Biochemist: Which surface does this minibinder cover on its target, a gene transfer agent family protein from Devosiaceae? Here are the sequences.

Target: MANPIKGEVELEAGDQVYTLRLSVNAIVELEDALGIGINQIAGKFSDTANMRLGDWRTMLWAALRDRHPETSMEMAGDVLTEAGVPAVVAALGQAMQLAFPTAKKEPDRPSRARKRAGTG

Starting binder: SDEEIILIMLMGMLLFAIEMAKEVGAMDEEEVEEFRQEFTEEMESADAEDREEKFEVFAQFAEKLAEAIQKGKRRKRRRRRRRRREEEE

Modelled complex:
């Protein structure tokens, strides 16, 4: 069960539901696998004309390992195939957004800024 | 700043996912144009100095996109099988 306060996002792939999380360790693994730092990664993933399927697979792989530590690159590729590129990219974006401190909600502080989220 | 760089990446990822959803048939051109326009308008109406608000707009639209992708997949699957007895209740 995914908990967005913990930075978790669910991804449906066929009949399976996976939990994605881009923890600090996951981001380090992503940096190591791509050979570039997080700022260069942000530049790379914002320039979609130069993206390769292997880049999306690598980010997915890193995000899967938090709750699915046995995940291999081949398994991540299978998940990418089953879920499809658009669903995977959307879920990875959500996981990345949740990984940064400004996106975290503080449970013990009163919220005074906004009440009007979209209707559920 | 580091937050601005991340926001730019997130916007790029969302826009890429929308384009891929169009290419795989999960969203048509009208849905893509409307989605993109609404996202841009909400992002521009957010307070320029309130990055938390901008991250929340991204989160809202990422959820909407994920929902639209799944709805499009169910529609496609039903058309291929020609068995539209039941769908979600």
């Amino acid at each position: 069960m995914a908990n967005p306060i913990k930075g978790e996002v669910e991804l449906e792939a066929g009949d399976q539901v996976y939990t994605l999380r881009l923890s600090v360790n996951a981001i380090v693994e992503l940096e190591d696998a791509l050979g570039i730092g997080i700022n260069q990664i942000a530049g790379k993933f914002s320039d979609t004309a130069n993206m390769r399927l292997g880049d999306w697979r690598t980010m997915l792989w890193a995000a899967l390992r938090d709750r699915h530590p046995e995940t291999s690159m081949e398994m991540a590729g299978d998940v990418l195939t089953e879920a499809g590129v658009p669903a995977v990219v959307a879920a990875l974006g959500q996981a990345m957004q949740l990984a940064f401190p400004t996106a975290k909600k503080e449970p013990d502080r009163p919220s005074r800024a906004r009440k009007r989220a979209g209707t559920g | 700043s580091d937050e601005e760089i991340i926001l730019i990446m997130l916007m790029g990822m969302l826009l890429f996912a929308i384009e891929m959803a169009k290419e795989v048939g999960a969203m048509d051109e009208e849905e893509v144009e409307e989605f993109r326009q609404e996202f841009t308008e909400e992002m521009e109406s957010a307070d320029a100095e309130d990055r938390e608000e901008k991250f929340e707009v991204f989160a809202q639209f990422a959820e909407k996109l994920a929902e639209a992708i799944q709805k499009g997949k169910r529609r496609k699957r039903r058309r291929r099988r020609r068995r539209r007895r039941e769908e979600e209740e």

Structural biologist: It covers a mostly helical, largely nonpolar face. The binder's first helix lies across target F45, W56, V89 and M96, while its third runs past target P86, Q94 and Q97. All structures and binding effects here are computed, so they may be mistaken.

Biochemist: Each trial mutates the parent, meaning the best binder so far. Do E3R and E52L impair binding?

Structural biologist: No, predicted binding is left intact, and the parent stays. In the first helix, binder E3 only grazes target T102, whereas arginine rests against it. In the third, binder position 52 trades a glancing touch on T102 for equally faint ones on target K104 and E106. These peripheral contacts seem to count for little.

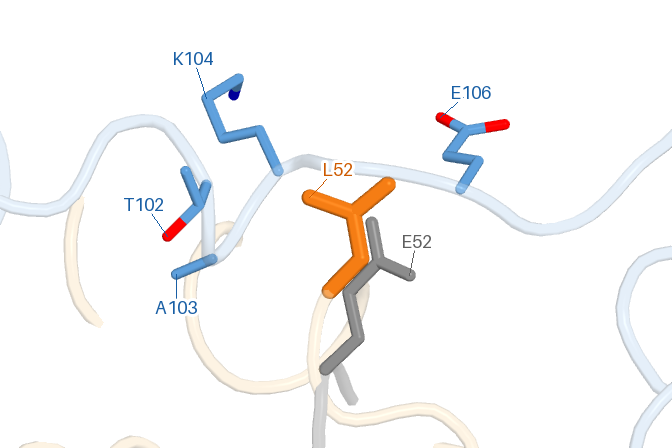
E52L near target T102, K104 and E106, with the old side chain gray, the new one orange and target residues blue. Throughout, dashed lines are the polar contacts of just the one model drawn; the description keeps to bonds found in a majority of the models.

Biochemist: Do M9R and E52I leave affinity intact?

Structural biologist: No, predicted affinity drops sharply, and the binder has no reliable placement. Binder M9, in the first helix, nestles against target A42, F45 and M96, a greasy patch that should suit arginine poorly. Since binder position 52 just tolerated leucine, I suspect M9R, though it isn't isolated.

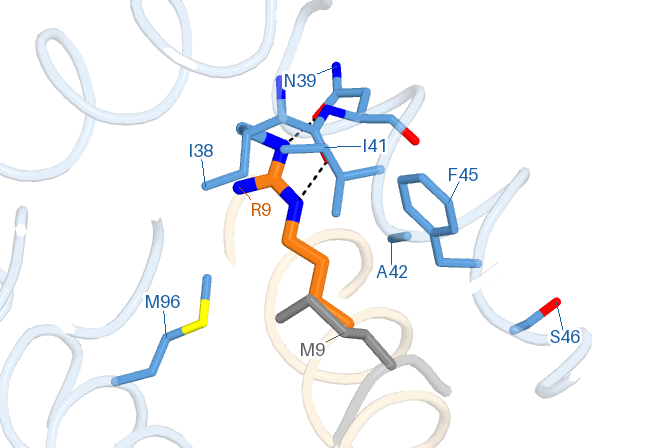
M9R beside target A42, F45 and M96.

Biochemist: Up, down or flat: binding after V32A and A62T?

Structural biologist: Down, in the prediction, with the pose uncertain. Binder V32, in the second helix, has no consistent target contact, while A62, in the third, sits against target Q94. A branched threonine might crowd that spot, or trimming the valine might loosen the binder's fold.

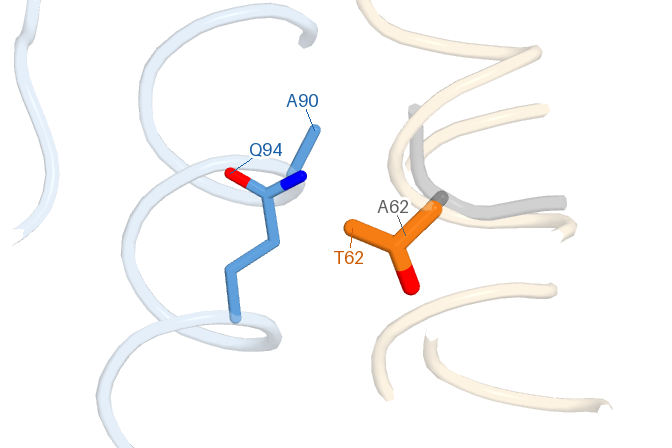
A62T near target A90 and Q94.

Biochemist: How does the I5P and F16L variant fare against the parent?

Structural biologist: It is predicted to fare worse. Binder F16 lies against target T48, W56 and V89, and leucine no longer reaches V89. At binder position 5, faint contact shifts from target N39 and A42 to A42 and S46. The backbone of binder M9 gains a hydrogen bond to S46, but losing the ring or straining the first helix with proline could outweigh that.

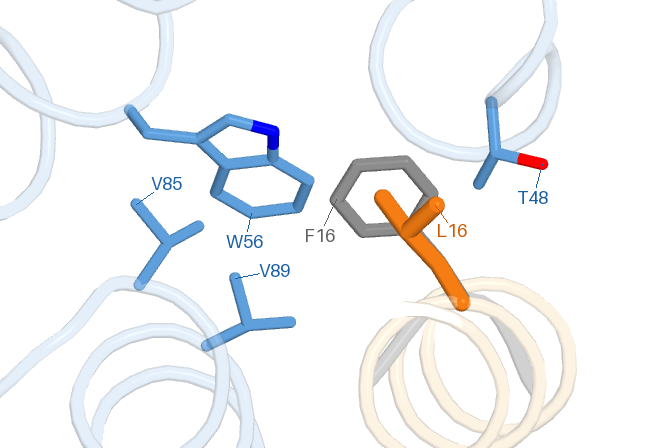
F16L beside target T48, W56 and V89.

Biochemist: How would F16Y and A66R change the interaction?

Structural biologist: They would strengthen it greatly, by the prediction, so this becomes the parent. Tyrosine keeps the ring's contacts and adds a hydrogen bond to target W56. Binder A66, in the third helix, had no steady partner; arginine lies along target A90 and A91 and hydrogen-bonds to target Q94 and the backbone of target E10. Binder E63 also gains a bond to Q94. Both mutations combine packing with polar contacts, so neither gets sole credit.

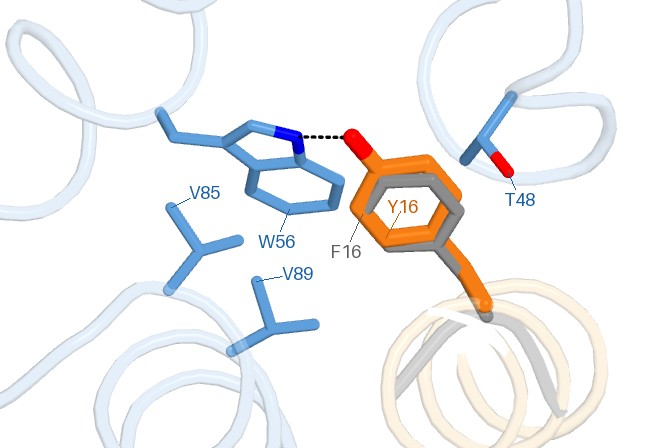
F16Y beside target T48, W56 and V89.

Biochemist: Do L10N and F55Q impair binding?

Structural biologist: Yes, predicted binding is severely impaired, leaving no dependable pose. Binder L10, in the first helix, covers target G93, M96 and Q97, and F55, in the third, meets target Q97 and P101. Polar amides probably make poor substitutes for this nonpolar cover.

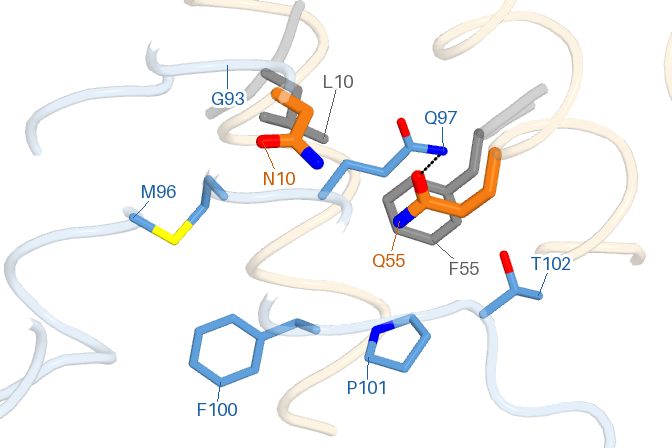
L10N and F55Q near target G93, M96, Q97 and P101.

Biochemist: Is affinity intact after A17D and A21S?

Structural biologist: No, computed affinity falls steeply, and the binder can't be placed with confidence. Both sites are in the first helix: binder A17 sits against target V89, and A21 brushes target P86. Pressing a larger, charged aspartate against valine is a plausible cause, though the serine may contribute.

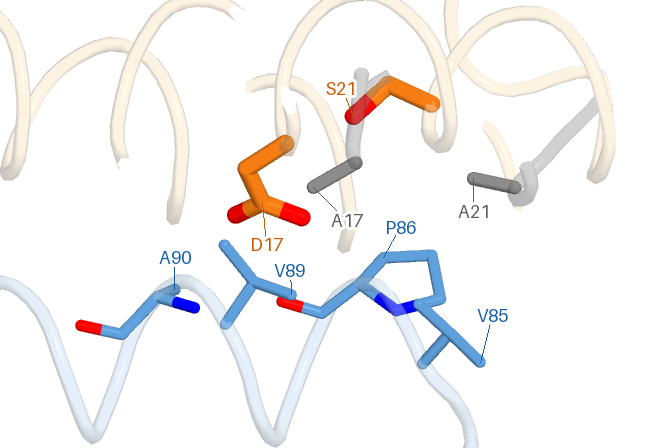
A17D and A21S near target P86 and V89.

Biochemist: Up, down or flat with L10V and M13A?

Structural biologist: Far down, as modelled. Valine retains the leucine's partners. Binder M13, however, reaches from the first helix to target W56, M59, V89, L92 and G93, and alanine keeps only W56. Binder I8 picks up target S46, while binder E63 loses its bond to target Q94. Emptying the methionine's hydrophobic pocket is the likeliest cost.

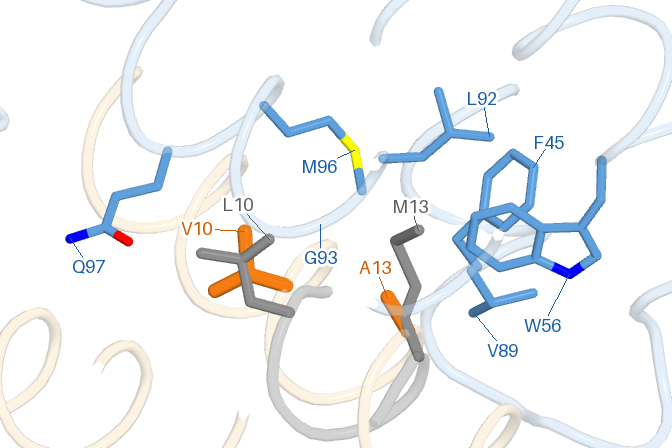
M13A and L10V near target W56, V89, L92, G93 and M96.

Biochemist: How does the variant with M20K and E52Y compare?

Structural biologist: It fares about equally in the prediction, so the parent stays. In the first helix, lysine keeps binder M20's contacts with target V85 and P86, presumably through its hydrocarbon stem. Tyrosine removes binder E52's like-charge approach to target E106 and skims target K105. Binder M13 loses target V89 and binder A62 loses target Q94, without evident net cost.

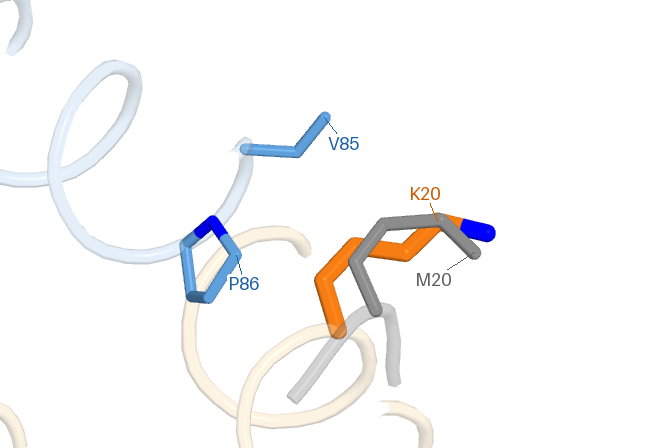
M20K beside target V85 and P86.

Biochemist: What would A17I and E63T do to the interaction?

Structural biologist: They are expected to weaken it greatly, and no trustworthy pose emerges. Isoleucine is nonpolar but much bulkier than binder A17, so space beside target V89 may be the problem. Threonine also replaces the binder glutamate that bonds to target Q94, which clouds the attribution.

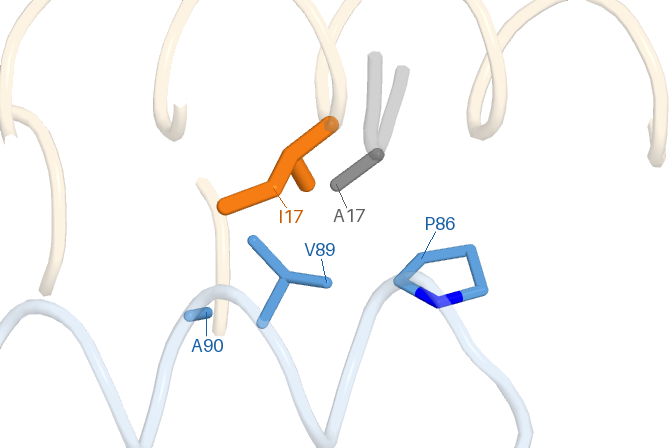
A17I near target P86, V89 and A90.

Biochemist: Do L10Q and A21E impair binding?

Structural biologist: Yes, heavily, with the predicted pose left uncertain. Glutamine puts a polar group where binder L10 meets target G93 and M96, echoing the asparagine trial. Glutamate also brings charge and bulk to a site beside target P86, so either could be responsible.

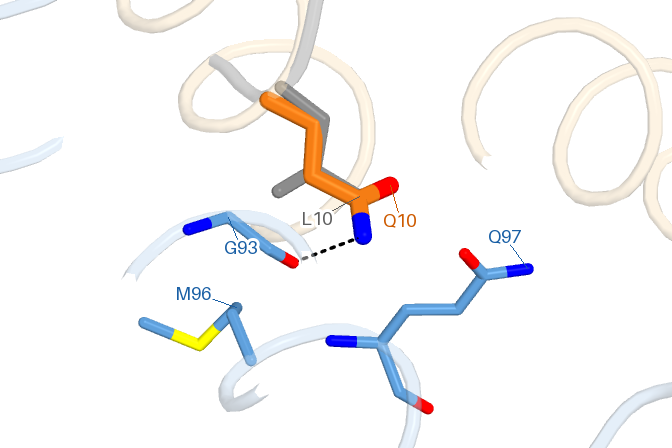
L10Q beside target G93, M96 and Q97.

Biochemist: Do M9R and A62Y preserve affinity?

Structural biologist: No, predicted affinity plunges, and there is no convincing placement. Arginine again replaces the binder methionine lying against target F45 and M96. A repeat with a different partner reinforces my suspicion of it, although tyrosine could also overcrowd binder A62's place beside target Q94.

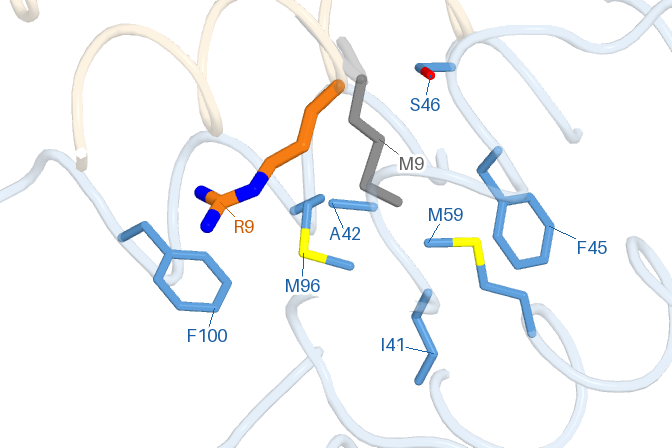
M9R, laid onto the parent's pose, near target A42, F45 and M96.

Biochemist: Up, down or flat after E52Y and E63S?

Structural biologist: Flat, by the prediction, and neither is kept. Tyrosine leans against target T102 and removes the like-charge pairing with target E106. Serine gives up binder E63's hydrogen bond and merely grazes target Q94. That bond looks dispensable, which points back to A17I as the main cost when it came with E63T.

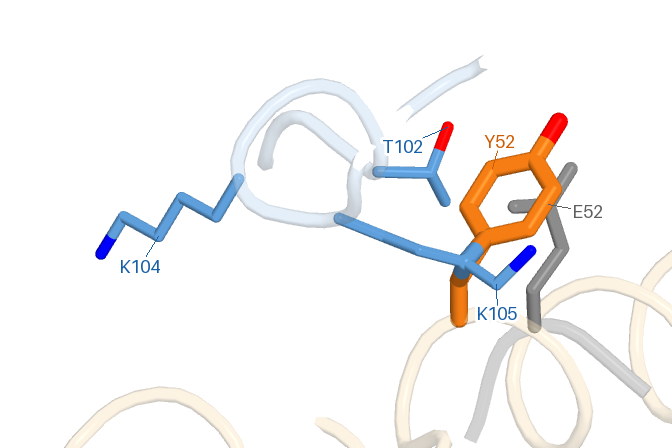
E52Y near target T102, K104 and K105.

Biochemist: How does the G12A and Y16N variant fare?

Structural biologist: Worse, according to the prediction. Binder G12, in the first helix, only skims target F45, S46 and T48; alanine settles against S46. Asparagine keeps T48 but loses the tyrosine's contacts with target W56 and V89, including the hydrogen bond. Binder M20 now reaches V89, apparently without compensating. As with F16L, this suggests an aromatic ring suits the site.

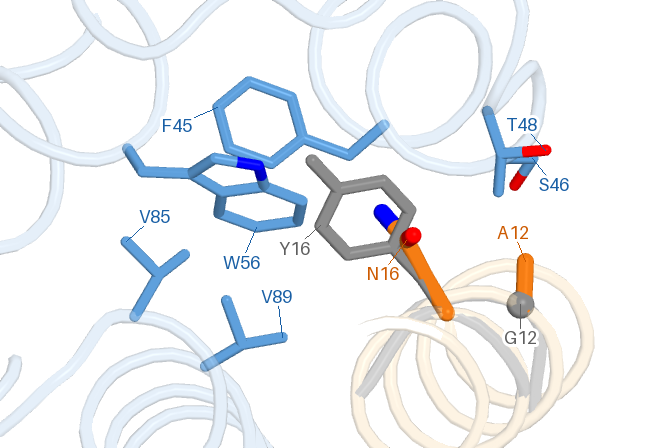
Y16N and G12A near target S46, T48, W56 and V89.

Biochemist: How would G12K and R66L alter the interaction?

Structural biologist: They are predicted to strengthen it, and both pass into the new parent. Lysine rests against target S46 and may steady the helix better than glycine. Leucine gives up the arginine's hydrogen bonds for nonpolar contact with target A87 and A91.

Elsewhere, binder D2 bonds to target N39, and the backbone of binder M9 to target S46. Binder E52 moves away from target E106 to rest against K105, while binder M13 loses target G93 and binder E63 loses its bond to target Q94. The gain can't be assigned to either mutation alone.

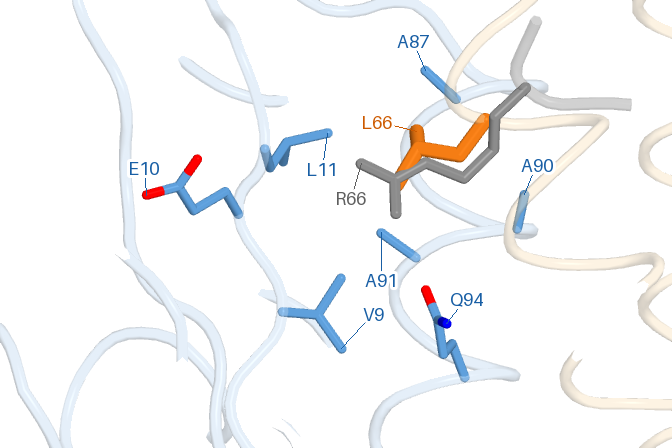
R66L near target E10, A87, A91 and Q94.

Biochemist: Do F58Y and L66R impair binding?

Structural biologist: No, modelled binding is about the same, so the parent stands. Tyrosine keeps binder F58's third-helix contacts with target G93 and Q97. Arginine recovers its bonds to target E10 and Q94, and binder E63 bonds to Q94 again, but binder L65 loses target A90 and binder Q70 loses its bond to target E12. Either residue seems acceptable at binder position 66, hinting that G12K mattered in the previous trial, though F58Y muddies the comparison.

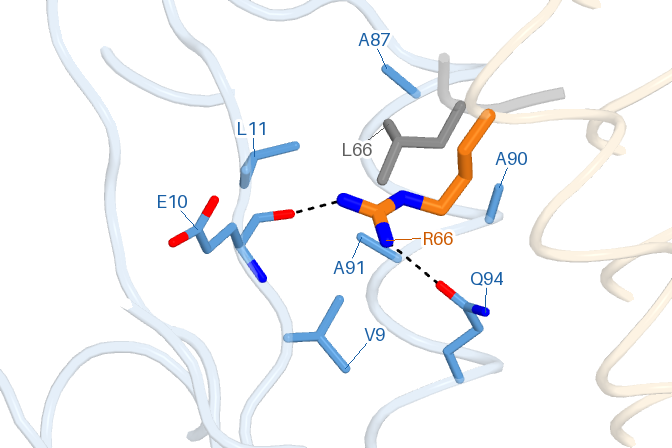
L66R near target E10, A90, A91 and Q94.

Biochemist: Do M13F and E63N leave affinity intact?

Structural biologist: No, predicted affinity drops. Phenylalanine keeps binder M13's partners and adds target F45 and G93, while asparagine turns a faint touch on target Q94 into a hydrogen bond. Those gains don't explain the decline. The rigid ring may shift the binder, since its M9, E52 and Q70 lose interactions with target S46, K105 and E12, respectively.

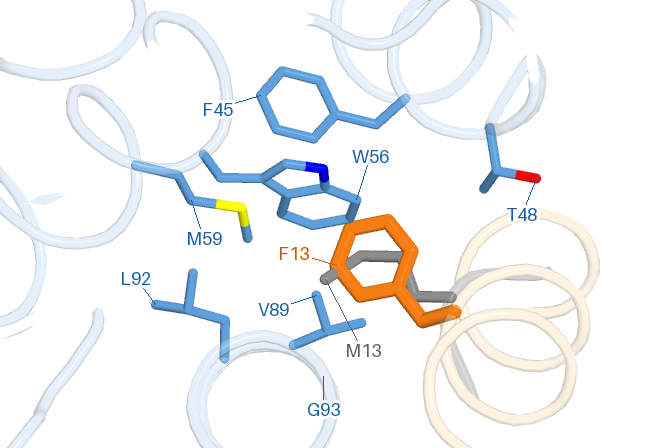
M13F among target F45, W56, M59, V89 and L92.

Biochemist: Up, down or flat for A17Y and E63Q?

Structural biologist: Steeply down in the prediction, without a reliable pose. In this parent, binder A17 is tucked against target P86, V89 and A90, where a tyrosine probably can't fit. Binder E63 hardly contacts target Q94, making it the weaker suspect.

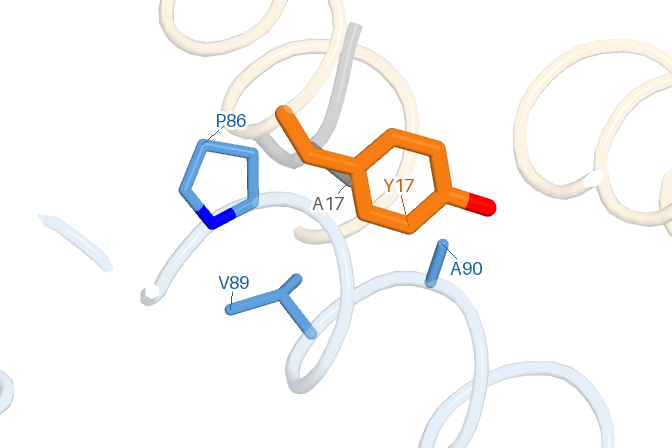
A17Y beside target P86, V89 and A90.

Biochemist: How does the L10K and A17L variant fare?

Structural biologist: Far worse, as computed, and its placement is uncertain. Lysine brings charge to binder L10's site against target G93 and M96, while leucine adds bulk beside target V89. Both fit earlier patterns, and either might suffice.

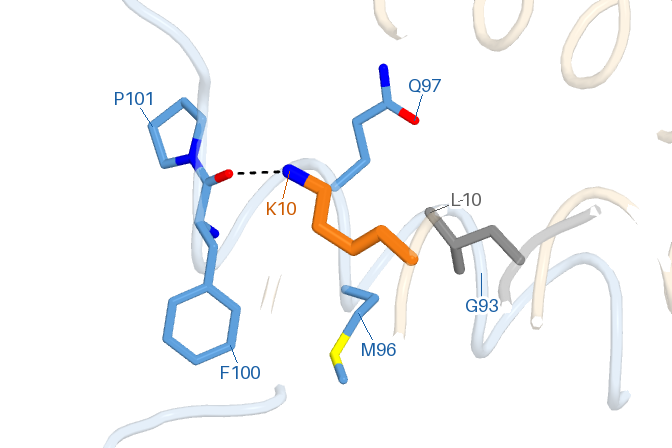
L10K beside target G93, M96 and Q97.

Biochemist: Which design comes out best overall?

Structural biologist: The one carrying G12K, F16Y and A66L relative to the start. Its interface is confidently modelled, and it is predicted to bind far better than the starting binder.

Final binder: SDEEIILIMLMKMLLYAIEMAKEVGAMDEEEVEEFRQEFTEEMESADAEDREEKFEVFAQFAEKLLEAIQKGKRRKRRRRRRRRREEEE

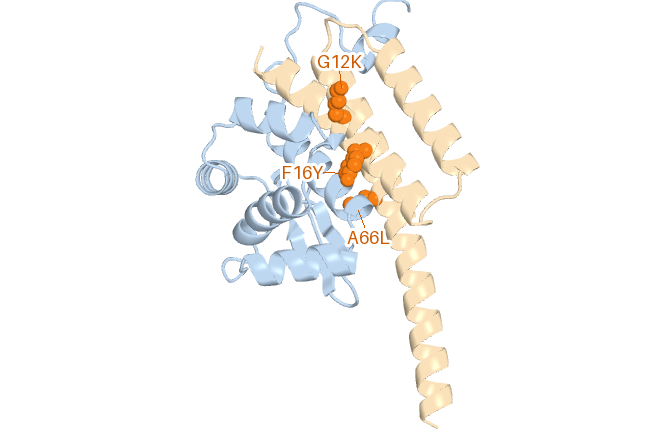
The whole final complex, with the target pale blue, the binder pale orange and side chains that differ from the start as orange spheres.

Biochemist: So what does this target want from a binder?

Structural biologist: The predictions favor a closely fitted, nonpolar face on the binder's first helix: M9 against target F45 and M96, L10 over target G93, and a flexible M13 reaching target W56, M59 and L92. They favor an aromatic residue at binder position 16, with tyrosine in the best design, a small alanine at 17 against target V89, and possibly lysine at 12 beside target S46.

On the binder's third helix, position 58 accepts phenylalanine or tyrosine and position 66 leucine or arginine, while 52 and 63 look permissive. Binder R74 and R77 form salt bridges with target E12, and binder R81 with target D15, but their value is untested.

Because the mutations came in pairs, individual preferences remain inferences. Still, the predictions argue against polar or charged side chains at binder positions 9 and 10, shrinking or stiffening 13, removing the ring at 16, and enlarging 17 or perhaps 62.